# Minibinder design against an Enterobacterales XRE family transcriptional regulator

Target sequence: MLISIGKKIRELRESEGLTRTQFFELTGILETVQKSYETGKRENIGIETVMKITNHPRFKKYTLWLMTGDLAASTVQIAPRFLSGEKDDDQ

Starting binder: SKEELVDEFVKALEAFSKEAAKGKKGQKKAKKAAVKALLKAMRKNKDRFVSADGEGALDGIAEDLEALADDDDVTFETFKPYALRSIRFPLKKQ

Predicted starting complex, target first:
């Protein structure tokens, strides 16, 4: 059975024990907008809305599962070299 | 001040009340026109908004406002307070 990103967001919110109002207070996503994608009334969720969740320190840990369905933790994070801005590591 | 800026957004919303009174077609037209006016006002005042990555905060508000405008179950009278609530969230306190 396909699980929409809206249903995943509902599962994320409920697993954290949050009401839609509390989720708004953390993310800025309006309660009625949350409800519309959680129920399937609105199936297309914009990337900027999704990023309010994935960029939030409390919810960042769900990013892989939310976007891909994959539960395996990534052990390596990489970025295009021009964007990393990291100091040299030992490698 | 923050409240003076919010009053500008209120004025932008109220400008479309007559259009909203023209039935369901007018409701949607008013919401969409209000979104355009709100986004224009927010961009003019972009330094008043907290931004995670510079430009992203306004794009996120735009998406939420468009979702409200597209929702036929949201009347213009309900749209107005929801839009303001969404805009207030990323506003700087001062």
């Amino acid at each position: 059975m396909l699980i929409s990103i809206g249903k995943k967001i509902r599962e994320l919110r409920e697993s954290e024990g949050l009401t839609r109002t509390q989720f708004f207070e953390l993310t800025g996503i309006l309660e009625t907008v949350q409800k519309s994608y959680e129920t399937g009334k609105r199936e297309n969720i914009g990337i900027e809305t999704v990023m309010k969740i994935t960029n939030h320190p409390r919810f960042k840990k769900y990013t892989l599962w939310l976007m891909t369905g994959d539960l395996a933790a990534s052990t390596v994070q990489i970025a295009p070299r021009f964007l990393s801005g990291e100091k040299d590591d030992d490698q | 001040s923050k409240e003076e800026l919010v009053d500008e957004f209120v004025k932008a919303l109220e400008a479309f009340s007559k259009e909203a009174a023209k039935g369901k077609k007018g409701q949607k037209k008013a919401k969409k026109a209000a979104v355009k006016a709100l986004l224009k006002a927010m961009r003019k005042n972009k330094d008043r908004f907290v931004s995670a990555d510079g430009e992203g905060a306004l794009d996120g508000i735009a998406e939420d406002l468009e979702a409200l405008a597209d929702d036929d179950d949201v009347t213009f009278e309900t749209f107005k307070p929801y839009a303001l609530r969404s805009i207030r969230f990323p506003l700087k306190k001062q």

The structures and binding outcomes described here were all predicted by computation, and none was measured.

1. R85Y replaced an arginine in binder helix 4 that lay against target F24 and L30 and formed a salt bridge with target E31. Predicted affinity decreased sharply, and the starting design remained the parent. The variant could not be placed reliably on the target. Tyrosine has no positive charge to offer E31, and its rigid ring may have fitted poorly where a flexible chain had been.

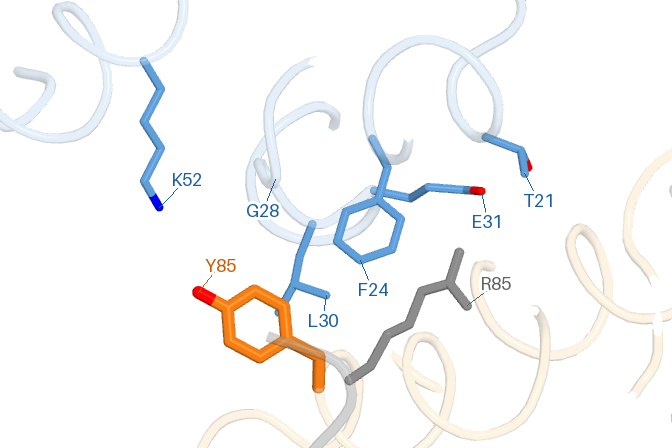
R85Y beside target F24, L30 and E31, with the old side chain gray, the new one orange and target residues blue. In every panel, a dashed line is a polar contact in that particular model; a bond that most other predictions lack is treated as absent in the text.

2. Y82N changed a helix 4 tyrosine that rested on target T32. The variant was a better predicted binder and became the parent. The asparagine touched target L30 instead. A bulky ring may have been awkward beside T32, although the exchange of contacts does not itself explain the gain.

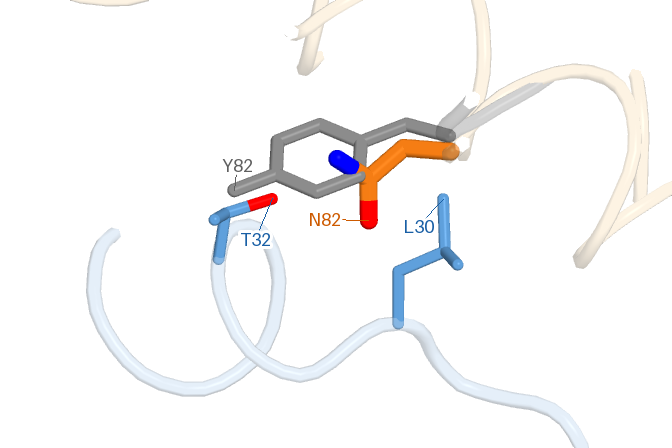
Y82N with target L30 and T32.

3. D73Y edited the binder loop between helices 3 and 4, where the aspartate made a salt bridge with target K41. The calculation strongly disfavored it, and the parent was kept. The tyrosine still lay against K41, but contact from a neutral ring was apparently a poor substitute for an opposite charge.

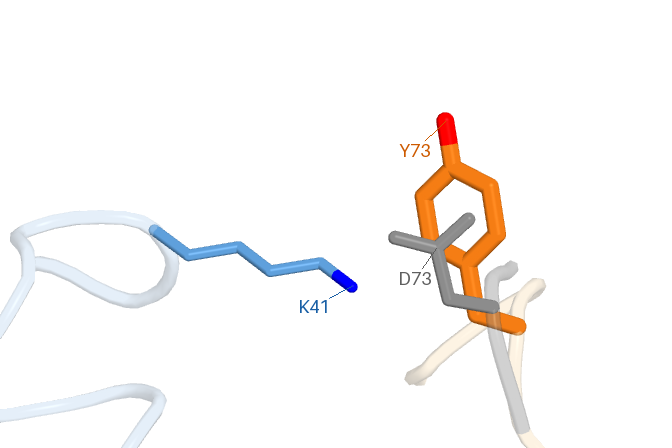
D73Y with target K41.

4. A67S/D70W/F89T altered two helices. In helix 3, A67 had touched target V33 and R42, and D70 had formed a salt bridge with R42. In helix 4, F89 had covered target F24, E25, T27 and G28. Predicted affinity decreased, so the edits were dropped. S67 kept only V33, W70 leaned on target K41 and R42, and T89 made no lasting contact. Elsewhere, binder G60 and D64 lost their bonds to target K52, while new hydrogen bonds linked binder E63 to the target I47 backbone and binder D71 to target S36. The lost charge pairs and aromatic contact probably outweighed these gains, but no single edit could be blamed.

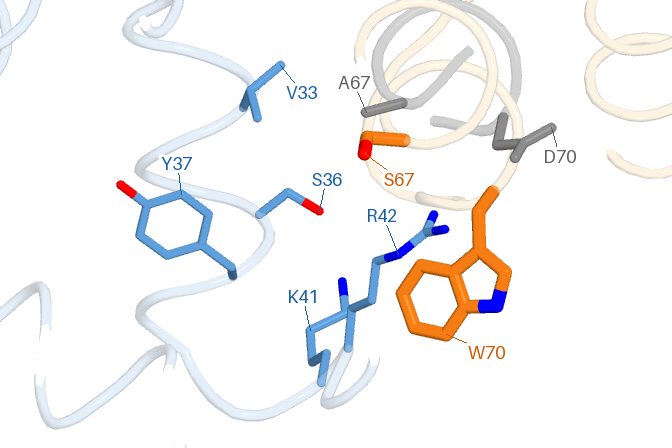
A67S/D70W with target V33, S36, Y37, K41 and R42.

5. L68F enlarged a helix 3 leucine that only grazed target L30, T32 and V33 in the parent. This was a much poorer predicted binder and was discarded. No dependable binding arrangement emerged. Light contact need not mean spare room, and the ring may have crowded either the target or the binder's own helices.

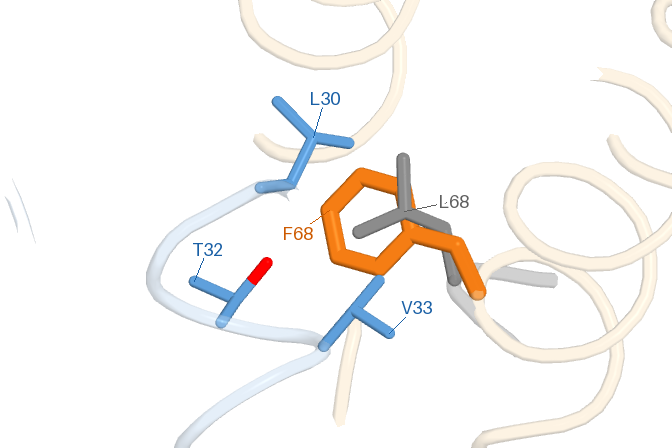
L68F with target L30, T32 and V33.

6. D59S/R85H/F89W replaced binder D59, in helix 3 next to the like-charged target E48, along with two helix 4 residues. R85 had touched target F24 and paired with target E31, and F89 had covered the target's F24 to G28 stretch. Predicted affinity fell steeply, and the parent stayed. The model did not settle on a complex. Histidine is short and mostly uncharged, so it would pair poorly with E31, and tryptophan may have been too large, but the effects were not separated.

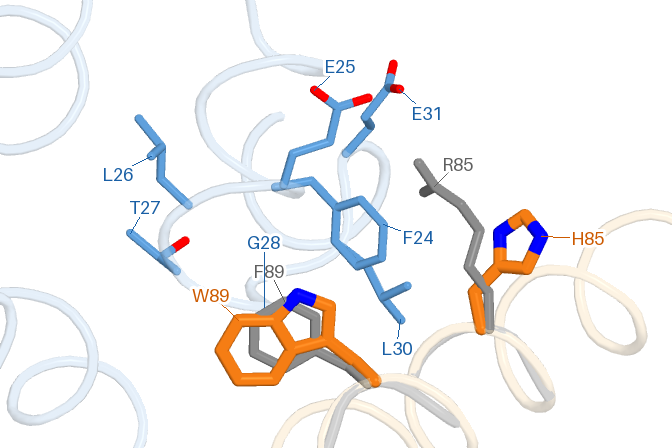
R85H/F89W with target F24 to G28, L30 and E31.

7. P90G replaced a helix 4 proline that had no consistent contact with the target. The calculation favored the variant, which became the parent. The glycine made no lasting contact either, but binder D64 gained a hydrogen bond to the target L30 backbone, and binder L68 now rested on target T32. The effect was presumably indirect: removing proline's constraint on the backbone next to binder F89 may have let the helices seat more comfortably.

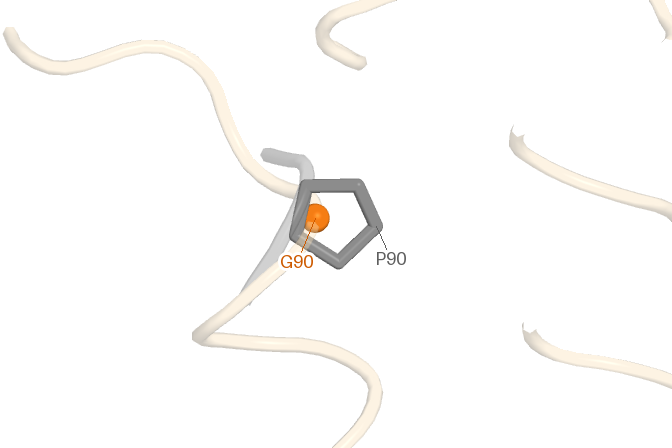
P90G, with no target residue near enough to be drawn.

8. E63D/A67K/S86D included a well-connected helix 3 residue. Binder E63 lay against target G46 and E48 and hydrogen-bonded to the target's E48 and T49 backbone and the T49 side chain. Binder A67 touched target V33 and R42, and S86 in helix 4 touched target L30. The variant was heavily disfavored by the calculation and was not kept. Its position on the target was uncertain. Any edit could have contributed: aspartate shortens the reach to the hydrogen-bond partners, lysine adds bulk and like charge near R42, and D86 puts a charge beside a leucine.

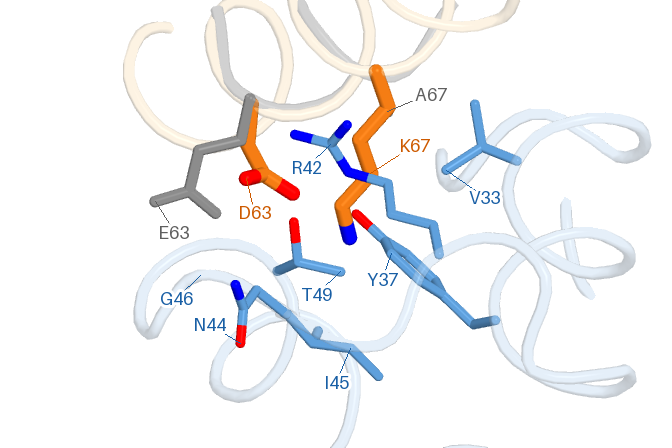
E63D/A67K laid onto the earlier design's pose, with target V33, Y37, R42, G46 and T49.

9. E66I changed a helix 3 glutamate that just brushed target R42. Predicted affinity was essentially unchanged, and the parent was retained. The isoleucine brushed R42 just as lightly, suggesting that this position was too peripheral for its charge to matter much.

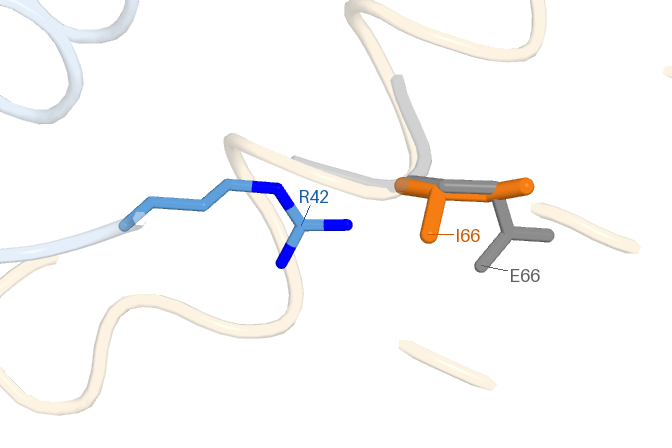
E66I with target R42.

10. S17D/N82K/R85K combined an edit in helix 1, where S17 had no regular target contact, with two in helix 4. Binder N82 had touched target L30, and R85 had touched target F24 and L30 while pairing with target E31. Predicted affinity increased, and all three edits were carried forward. D17 stayed clear of the target, K82 lay against target T32 and hydrogen-bonded to it, and K85 preserved the arginine's contacts, including the salt bridge. Lysine evidently supplied the flexible chain and positive tip that suited position 85, though the gain could not be assigned to one edit.

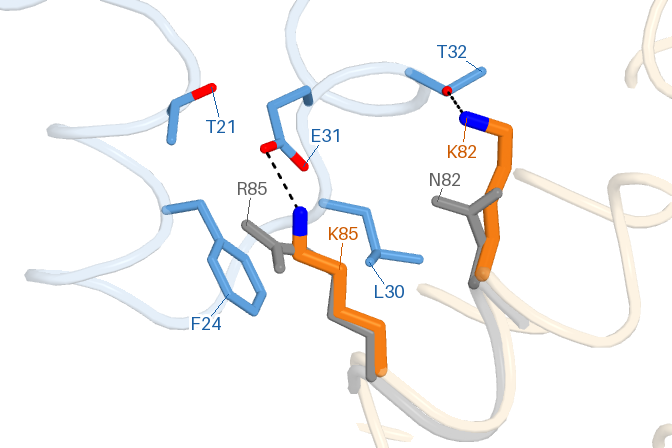
N82K/R85K with target T21, F24, L30, E31 and T32.

11. K82M replaced the helix 4 lysine that touched and hydrogen-bonded to target T32. The calculation had no real preference, so the lysine stayed. Methionine kept the contact without the hydrogen bond. That bond therefore seemed to add little, and an unbranched, flexible chain served with or without a charge.

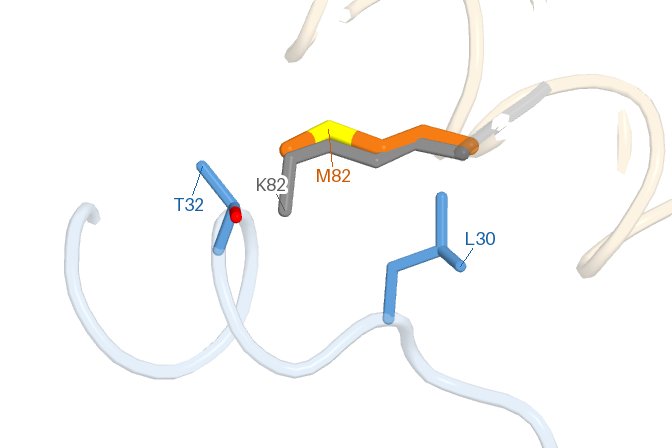
K82M with target L30 and T32.

12. D73P substituted the binder loop aspartate that was salt-bridged to target K41. The result was a far poorer predicted binder, leaving the parent in place. Proline hardly reached K41. Binder D64 also lost its hydrogen bond to the target L30 backbone, and binder D71 and K82 lost close contact with target K41 and T32, respectively. As with tyrosine, the missing negative charge was a likely cause, and proline may also have distorted the loop.

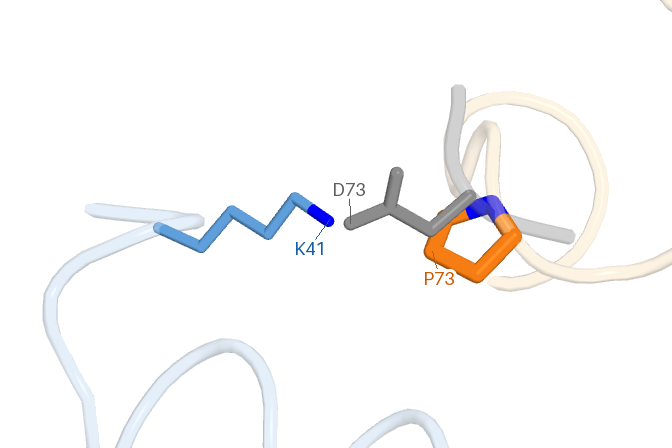
D73P with target K41.

13. D59N neutralized the helix 3 aspartate that sat against the likewise negative target E48. Predicted affinity held about level, and the edit was not adopted. The asparagine still touched E48. Removing the like charge brought no evident benefit, perhaps because water already screened the repulsion.

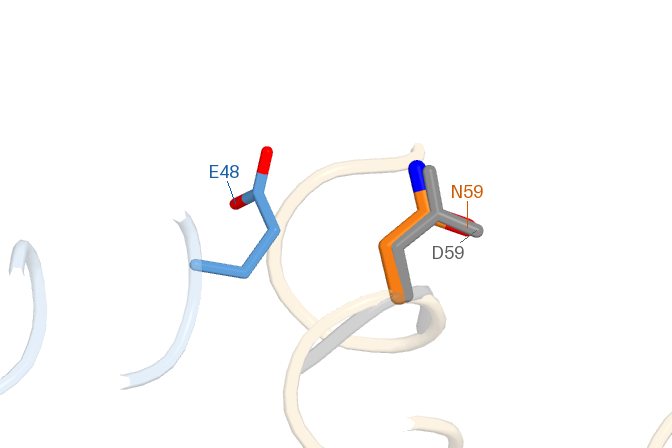
D59N with target E48.

14. I61V trimmed a helix 3 isoleucine that had only glancing contact with target K52. The variant was neither a better nor a poorer predicted binder, and the parent stood. Valine made the same marginal contact, so the missing carbon appeared to matter little at the interface.

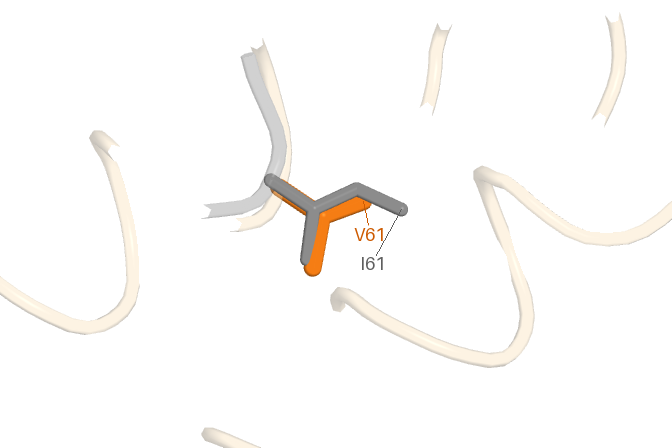
I61V, with no target residue close enough to be shown.

15. D59N/D71Y/F89Q changed three separate parts of the binder. D59 had adjoined target E48, loop residue D71 had lain against target K41 in a salt bridge, and F89 had covered target F24, E25, T27 and G28. Predicted affinity decreased greatly, and the variant was set aside. No trustworthy complex was obtained. Because D59N alone had made little difference, the likelier causes were the lost charge at 71, the lost ring at 89, or both.

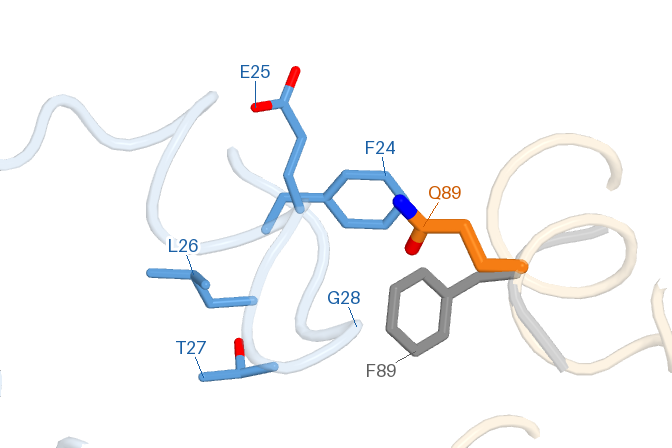
F89Q laid onto the earlier design's pose, with target F24 to G28.

16. D64L/D70N/V74Q replaced two helix 3 aspartates and a loop valine. Binder D64 had hydrogen-bonded to the target L30 backbone and paired with target K52, D70 had paired with target R42, and V74 had skimmed target T32. The calculation disfavored the variant by a wide margin, and the parent was unchanged. The binder found no well-defined place on the target. Removing the partners of two positive target residues was a plausible cause, though the individual costs remained unknown.

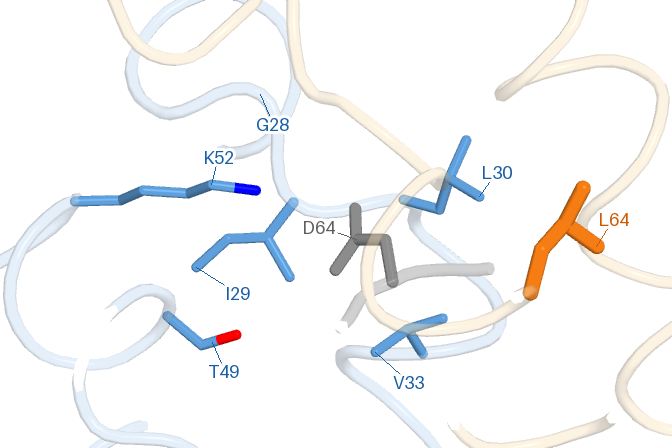
D64L laid onto the earlier design's pose, with target G28, I29, L30, V33, T49 and K52.

17. D71Y, this time alone, replaced the binder loop aspartate that touched target K41 and formed a salt bridge with it. The variant was a much poorer predicted binder and was not carried forward. The tyrosine reached target T32, S36 and K41, but the wider contact apparently did not repay the lost charge pair. This edit could by itself have accounted for the decrease in variant 15.

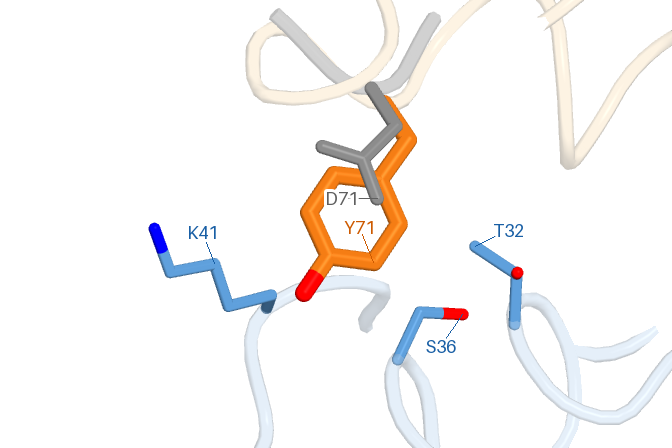
D71Y with target T32, S36 and K41.

The best design overall was variant 10, which differed from the start by S17D/Y82K/R85K/P90G. It was a far better predicted binder than the starting design, and its interface was modelled with confidence.

Final binder: SKEELVDEFVKALEAFDKEAAKGKKGQKKAKKAAVKALLKAMRKNKDRFVSADGEGALDGIAEDLEALADDDDVTFETFKPKALKSIRFGLKKQ

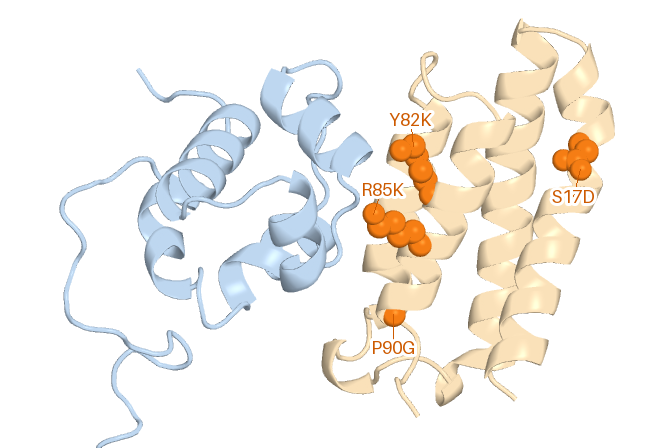
The whole final complex, with the target pale blue, the binder pale orange and the side chains that differ from the start as orange spheres.

Against this target, the predictions favored acidic residues along binder helix 3 and the following loop, facing the target's positive side chains. The clearest cases were binder D71 and D73, both paired with target K41, where every single edit tried sharply decreased predicted affinity. Binder D64 paired with target K52, D70 paired with target R42, and E63 hydrogen-bonded to target E48 and T49. These three also looked worth keeping, though they were only changed alongside other edits. Binder G60 added a backbone hydrogen bond to target K52.

Around target F24, L30 and V33, the calculation favored nonpolar contact without extra bulk. Binder position 85 did best with a long, positive side chain, lysine or arginine, that lay across F24 and L30 and reached target E31. Position 68 preferred leucine to phenylalanine. Binder A67, S86 and F89 completed this surface, and every variant replacing them was disfavored, again only in combinations. Asparagine, lysine and methionine all served at position 82, and glycine was favored over proline at 90. Positions 59, 61 and 66 were indifferent to the single edits tried.

The changes to avoid, according to the predictions, were those that gave up a salt bridge, especially tyrosine at binder position 71, 73 or 85 and proline at 73, along with an aromatic ring at 68.